Reading an antibody interface on the toxin PasT

The target is PasT (RatA), the ribosome association toxin of the RatAB toxin-antitoxin module in Pseudomonadota. The binder is an antibody Fv.

Target sequence: MSSISRQAVVPYTPQEMFDLVNDVESYPRFLPGCRSAAVLERGDDEVKASVELAKGAVRKSFTTRNRLQRHKMIEMRLVEGPFRQLEGFWRFDALEDGRTRVALDLDFEFSSRLVRAVVGPVFHQVANSLVEAFVRRAREVYGVR

Starting binder: VH: QVQLTESGPGLVAPSQSLSITCTVSGFSLTDYAVHWVRQPPGKGLEWLVVIFISGNTNYNSALKSRLSISKDNSKSQVFLKMNSLQTDDTAMYYCARGTDMAYWGQGTTLTVSS VL: DIELTQSPATLSVTPGDSVSLSCRASQSVSKELHWYQQKSHESPRLLIKYANQRASGIPSRFSGSGSGTDFTLSINSVETEDFGMYFCQQSHGARLTFGGGTKLEIK

The predicted pose of the binder on its target:
Amino acid sequence: MSSISRQAVVPYTPQEMFDLVNDVESYPRFLPGCRSAAVLERGDDEVKASVELAKGAVRKSFTTRNRLQRHKMIEMRLVEGPFRQLEGFWRFDALEDGRTRVALDLDFEFSSRLVRAVVGPVFHQVANSLVEAFVRRAREVYGVR
Amino acid sequence: QVQLTESGPGLVAPSQSLSITCTVSGFSLTDYAVHWVRQPPGKGLEWLVVIFISGNTNYNSALKSRLSISKDNSKSQVFLKMNSLQTDDTAMYYCARGTDMAYWGQGTTLTVSS
Amino acid sequence: DIELTQSPATLSVTPGDSVSLSCRASQSVSKELHWYQQKSHESPRLLIKYANQRASGIPSRFSGSGSGTDFTLSINSVETEDFGMYFCQQSHGARLTFGGGTKLEIK
């Protein structure tokens, strides 16, 4: 079982940051290591999404079911992929000074030792950089504040 | 294939205004910010302005009273205007995509001379 | 605005030499520092983004390092096509700035 926990305080609203993270189809435009991304199903408070990671010859996809609390939280649970388990959540907490705390917590385990050796490096690289990547994306979308 | 192409008047008299256009293809202005950068002959690069995906802008502080930027997403065009031109505004003018400026146009030369 | 100071201003080398170019920021820019190459009569070319990430298509002889205020572009075994100008640029602030440049020239 591996865990990643990252956070940042940003000068954007919870809605602005939620909307960026929930726009899964945009991920290939700015996330290093993300080759493609698609929304497979979309409901009022639920999104089923697929993400393809690539580094060199390695290309692996995984699918999550994302449950939404609009502008507050996104809970991700594994549907399919090279994991024995994957779950995580994004939180978007308004601060008193008008800034937002954006936090990502992931817990995961690869389906085998071989899969971990092949997929692990690219997944760790992408996952550890996710919050930073979204902060940079927010600057490009909304401007520097 | 990502491409940016600058077009402008080439030669302009002092005190007049510059209007130059960056036409983009291979990407949407709803997906990336666009910057303007200039380079006087034999000198370094000077960042001028950015227009973000949202349409928000940031300007070079020394030039902001003379600059304006706008875009038309449907025409894939970004417009730069600069007023009160002087001879030291003579430069190559580039547009570039994204915060990391990975894609640049070929540039368009502006000469400010009487 | 955040000032970037590049040194040296000119670096004269023989092909095959390994070199380091310095960029120093007037305040921390975290990892928001990018390196460009510009050859005569060409547009700038992104080499390194975010301090240490090589851009697509850039040879492995180019590498970047640093964080905060002190940054280095390294070129291992300079090739004849590497001569030209090198600029650093920060994207940390609301207003972007470039360094003054380093000219890499043949000795």

The site is mainly the helical stretch from Arg136 to Tyr142, together with the following loop residues Gly143 and Val144 and, on another helix, Arg29. Numbering is sequential along each chain, with no antibody scheme. Binder residues are marked heavy-chain or light-chain, and unmarked residues belong to the target. All structures and outcomes here come from a prediction model, and real binding may differ.

What happens with tyrosine in place of heavy-chain Phe52, valine in place of heavy-chain Ile53 and lysine in place of heavy-chain Ser54? The phenylalanine lies against Arg139, Glu140, Gly143 and Val144, while the isoleucine and serine pair backbone to backbone with Glu140 and Val141. The variant is predicted to bind more tightly and becomes the running best. The backbone pairing survives, the tyrosine rests on Glu140, Tyr142 and Gly143, and the lysine leans on Val141 and Tyr142. Better coverage of Tyr142 may help, though no single replacement can be credited.

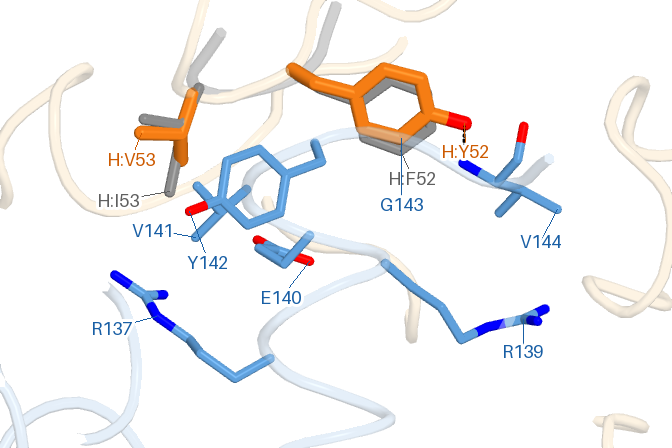
Heavy-chain Phe52 to tyrosine and Ile53 to valine beside Arg139 through Val144, with old side chains gray, new ones orange and target residues blue. Here and below, any dashes link polar atoms that lie close in one sampled model; a bond that most other predictions lack is treated as absent in the text.

How does this design take glutamate in place of heavy-chain Asp31, lysine in place of heavy-chain Tyr52 and asparagine in place of light-chain Gln53? The aspartate forms a salt bridge with Arg29, the tyrosine covers the helix end, and the glutamine only grazes Arg136. Computed binding goes down sharply. No reliable pose emerges, so losing the aromatic ring is only one possible cause.

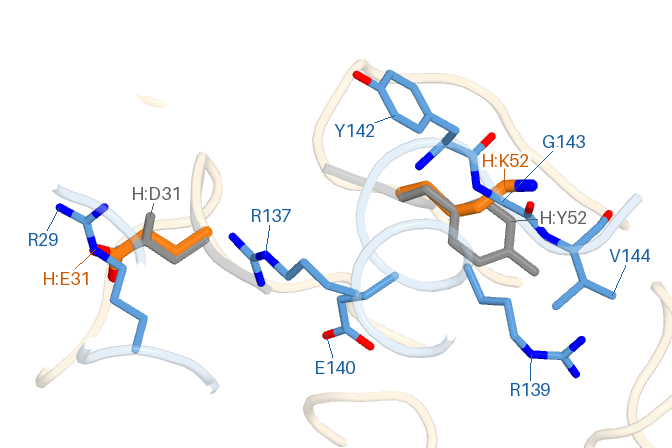
Heavy-chain Tyr52 to lysine and Asp31 to glutamate, laid onto the earlier pose near Arg29, Glu140 and Tyr142.

What about arginine in place of light-chain Ser91, whose backbone hydrogen-bonds to Arg139? This is predicted to impair binding. The backbone bond remains, which suggests that the trouble is the side chain, here bulky and positive next to a target arginine.

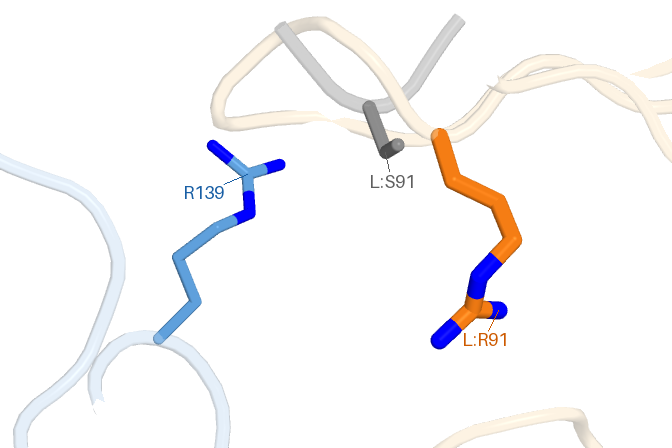
Light-chain Ser91 to arginine, beside Arg139.

Next door, what does serine do in place of light-chain His92, which in the running best only brushes Arg139 and Val144? Computed binding is about the same, and the histidine stays. The serine's backbone hydrogen-bonds to Arg139, but that bond evidently brings little net gain.

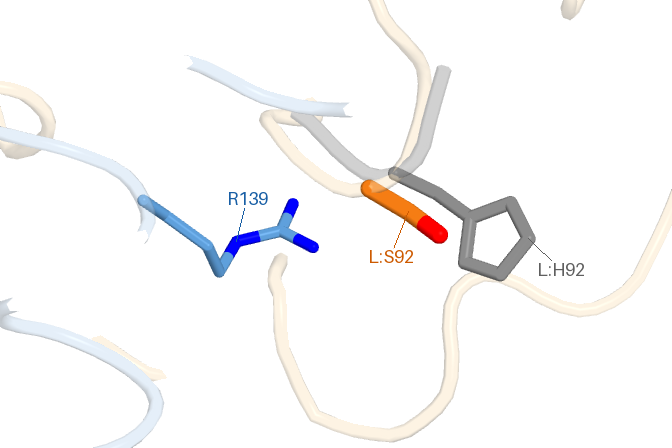
Light-chain His92 to serine, beside Arg139.

What follows from serine in place of heavy-chain Tyr32, proline in place of heavy-chain Val53 and isoleucine in place of light-chain Ser91? The tyrosine hydrogen-bonds to the backbone of Arg29, the valine pairs with the backbone of Glu140, and the old serine bonds to Arg139. The modelled interface deteriorates greatly. The Arg29 bond disappears, as does the backbone pairing at heavy-chain positions 53 and 54. Proline has no backbone NH to donate and constrains a loop, making it a likely contributor, although it is not tested alone.

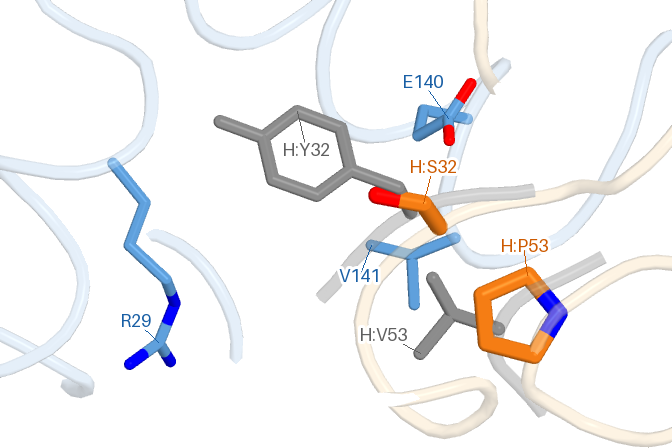
Heavy-chain Val53 to proline and Tyr32 to serine, with Arg29, Glu140 and Val141.

How does tyrosine fare in place of heavy-chain Asn58, which hardly reaches Val144? The predicted effect is negative. Yet the tyrosine lies against Val144 and hydrogen-bonds to its backbone, and the light chain gains contacts too. These additions do not explain the result, and they show that a fuller interface need not be favored.

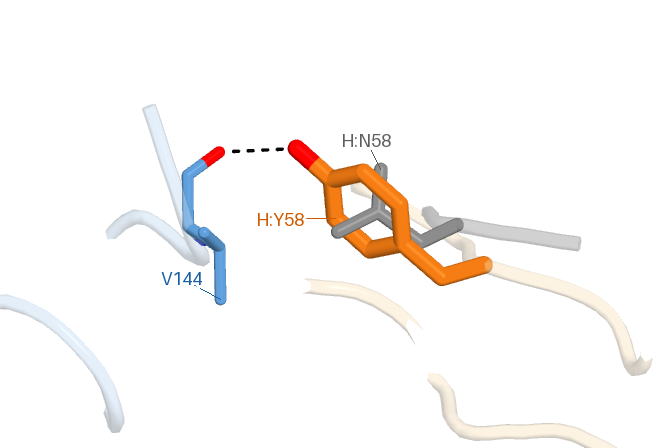
Heavy-chain Asn58 to tyrosine, beside Val144.

What if the heavy chain takes glutamate in place of Ala33, histidine in place of Gly98 and proline in place of Thr99? All three sit by Glu140, the alanine and threonine hydrogen-bonding to it and the glycine just touching. The variant is predicted to bind far more weakly, with no dependable pose. Added bulk, a like charge and a lost backbone NH could each make this spot inhospitable to Glu140.

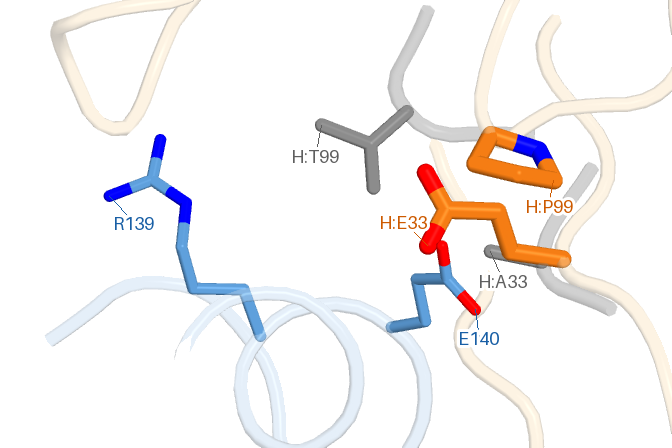
Heavy-chain Ala33 to glutamate and Thr99 to proline, with Arg139 and Glu140.

What comes of leucine in place of light-chain Tyr50, which rests against Arg136? The predicted effect is neutral, and the tyrosine is kept. Leucine lies against the same arginine, so a sizeable nonpolar surface seems sufficient, with or without a ring.

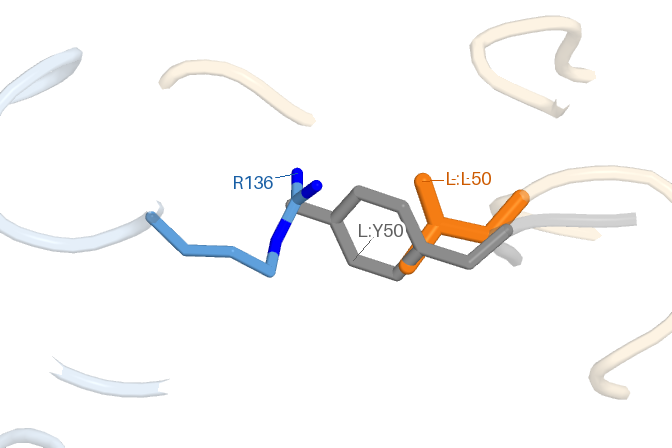
Light-chain Tyr50 to leucine, beside Arg136.

And histidine in place of heavy-chain Tyr32, the partner of the Arg29 backbone? Computed binding hardly moves, leaving the running best unchanged. The histidine hydrogen-bonds to Glu140 instead, while heavy-chain Thr99 gives up its bonds to that residue. The gains and losses may roughly cancel.

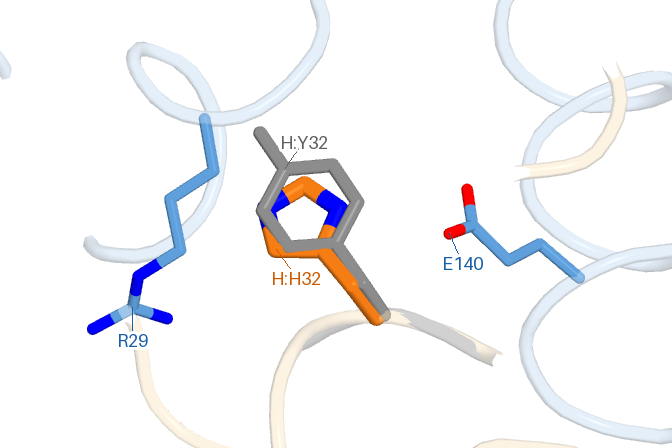
Heavy-chain Tyr32 to histidine, with Arg29 and Glu140.

How does the binder respond to glycine in place of heavy-chain Asp31, glutamate in place of heavy-chain Tyr32 and aspartate in place of light-chain Tyr50? The first two hold Arg29, and the third covers Arg136. Computed binding goes down. Glycine keeps a backbone bond to Arg137 but cannot form the salt bridge, the glutamate sits near the like charge of Glu140, and the new aspartate scarcely reaches Arg136. Any of these could contribute.

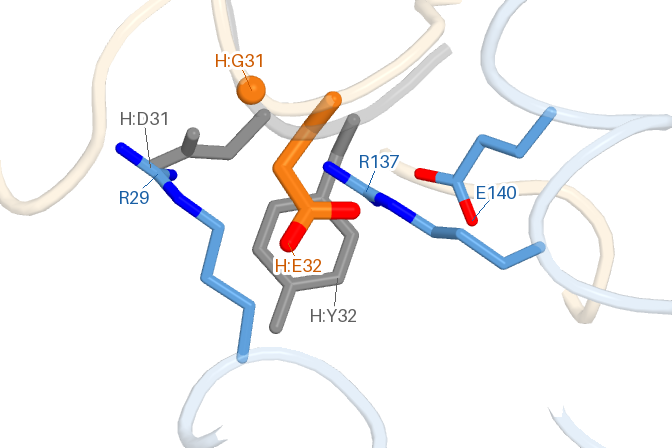
Heavy-chain Asp31 to glycine and Tyr32 to glutamate, with Arg29, Arg137 and Glu140.

What is the effect of serine in place of heavy-chain Lys54, glycine in place of light-chain Ser91 and serine in place of light-chain Gly93? The lysine lies on Val141 and Tyr142, the old serine bonds to Arg139, and the old glycine skims Val144. The predicted effect is strongly negative. The binder shifts, bringing heavy-chain Ser54 to Pro28, Arg29 and Phe30, and both new light-chain residues to the edge of Arg29. The starting design holds the original pose with that same heavy-chain serine, so the light-chain replacements may share responsibility.

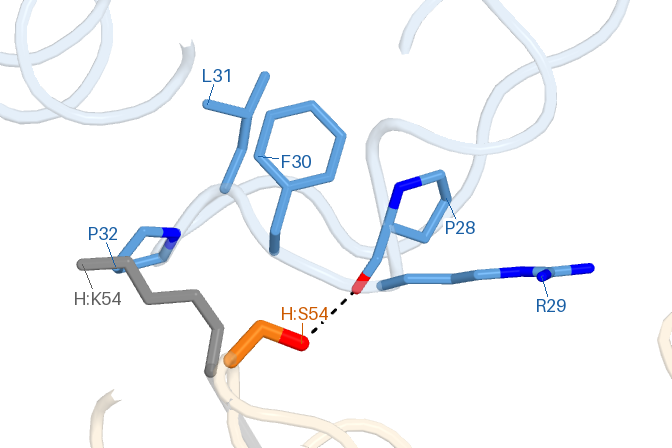
Heavy-chain Lys54 to serine near Pro28, Arg29 and Phe30, with the old binder laid onto the new pose.

What about arginine in place of heavy-chain Val53, which nestles against Glu140 and Val141? This single replacement is predicted to impair binding severely, and the model finds no convincing pose. Despite the nearby negative charge, the position probably needs a compact nonpolar side chain that permits backbone pairing, as valine and isoleucine do.

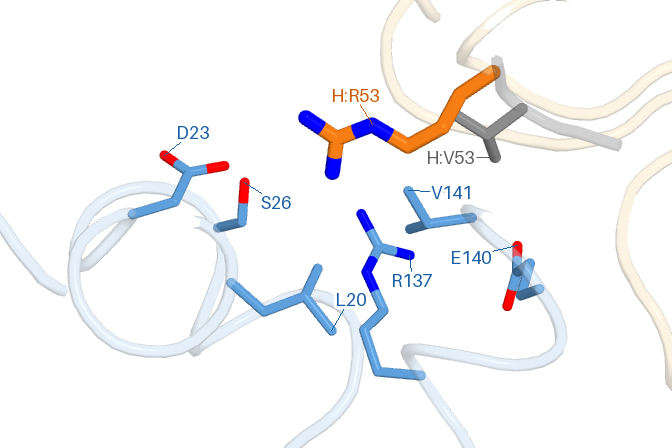
Heavy-chain Val53 to arginine, with Asp23, Arg137, Glu140 and Val141.

What does aspartate do in place of light-chain His92, with its faint touch on Arg139 and Val144? It is predicted to improve binding, and this variant becomes the running best. Its backbone hydrogen-bonds to Arg139. Serine makes the same bond without benefit, so the advantage plausibly comes from negative charge near the arginine, although no salt bridge is modelled.

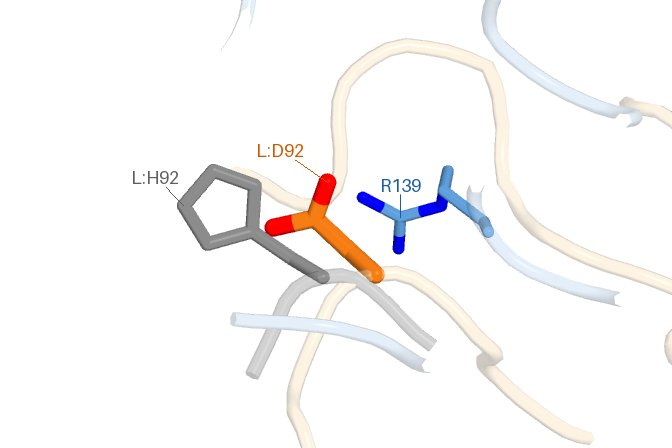
Light-chain His92 to aspartate, beside Arg139.

From here, what happens with leucine in place of heavy-chain Thr99, tyrosine in place of light-chain Glu32 and aspartate in place of light-chain Ser91? The threonine now only grazes Glu140, the glutamate forms a salt bridge with Arg136, and the serine bonds to Arg139. The modelled interface deteriorates. All three newcomers meet Arg139, the aspartate through a salt bridge, but the Arg136 bridge and the bond from light-chain Asp92 are lost. Crowding around one arginine at the expense of another may be a poor trade.

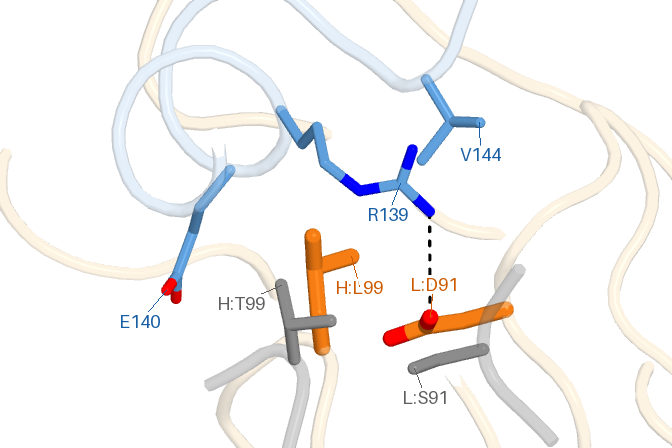
Heavy-chain Thr99 to leucine and light-chain Ser91 to aspartate, with Arg139, Glu140 and Val144.

How does leucine fare alone in place of heavy-chain Thr99, at the edge of Glu140? The variant is predicted to bind more weakly. The leucine presses on Arg139 and Val144, and its backbone bonds to Glu140, so lost contacts are not the explanation. A small polar side chain may suit these charged surroundings better. This replacement could also account for some of the preceding variant's decline.

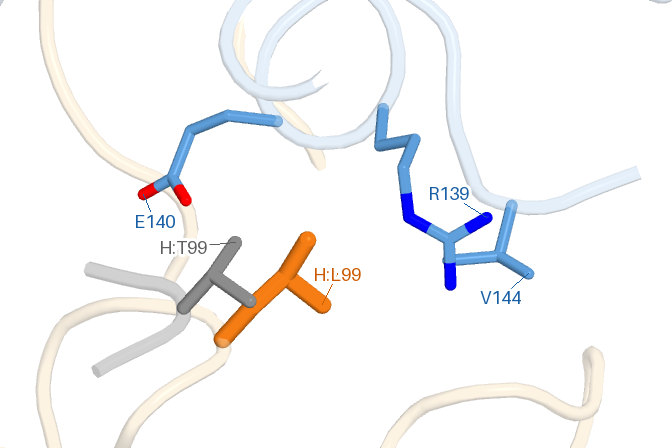
Heavy-chain Thr99 to leucine, with Arg139, Glu140 and Val144.

What does glutamate bring in place of light-chain Gln53, which lies at the fringe of Arg136? Computed binding stays essentially level, and the glutamine remains. The glutamate forms a salt bridge with Arg136, and light-chain Glu32 gains one with Arg139. Such pairs may only just repay the cost of shedding water.

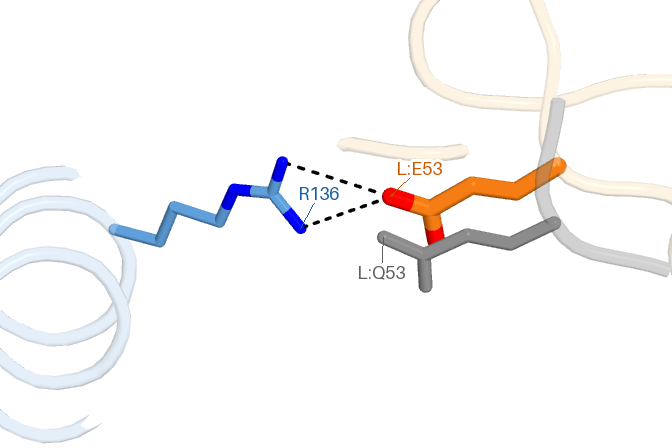
Light-chain Gln53 to glutamate, beside Arg136.

What if the heavy chain carries arginine in place of Asp31, methionine in place of Asn58 and lysine in place of Thr99? The aspartate pairs with Arg29, while the others lightly touch Val144 and Glu140, respectively. Computed binding goes down steeply, and no trustworthy pose is found. Repulsion between the new arginine and Arg29 is a reasonable suspect, but the replacements cannot be separated.

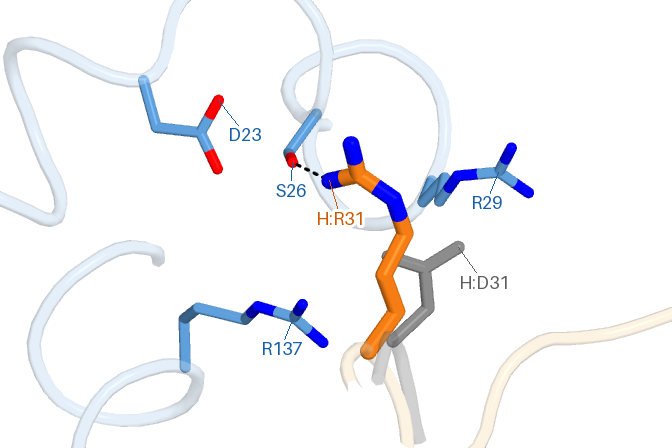
Heavy-chain Asp31 to arginine, with Asp23, Ser26, Arg29 and Arg137.

The best design overall carries heavy-chain Tyr52, Val53 and Lys54 with light-chain Asp92. It is predicted to bind far more tightly than the starting design, and its modelled interface is confident.

Final binder: VH: QVQLTESGPGLVAPSQSLSITCTVSGFSLTDYAVHWVRQPPGKGLEWLVVIYVKGNTNYNSALKSRLSISKDNSKSQVFLKMNSLQTDDTAMYYCARGTDMAYWGQGTTLTVSS VL: DIELTQSPATLSVTPGDSVSLSCRASQSVSKELHWYQQKSHESPRLLIKYANQRASGIPSRFSGSGSGTDFTLSINSVETEDFGMYFCQQSDGARLTFGGGTKLEIK

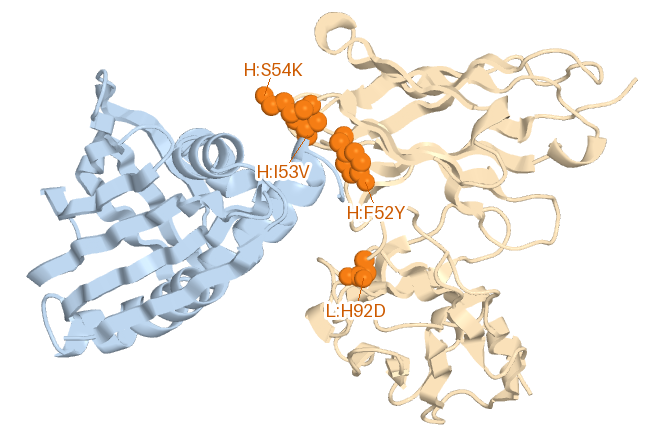
The whole final complex, with the target pale blue, the binder pale orange and side chains that differ from the start as orange spheres.

The predictions favor a binder that grips the helix end through backbone pairing with Glu140 and Val141. That grip uses a compact nonpolar residue at heavy-chain position 53, flanked by an aromatic ring at 52 and a long side chain at 54, both reaching Tyr142. Small heavy-chain residues, Ala33 and Thr99, appear to suit the space around Glu140.

For the target's arginines, the predictions favor acidic partners in particular places: heavy-chain Asp31 for Arg29, light-chain Glu32 for Arg136 and light-chain Asp92 near Arg139. Light-chain position 91 does best as serine, while tyrosine and leucine serve about equally at light-chain position 50. They argue against positive charge facing these arginines, arginine or proline in the backbone-pairing segment, and extra bulk at heavy-chain positions 58 and 99, even when it adds contacts.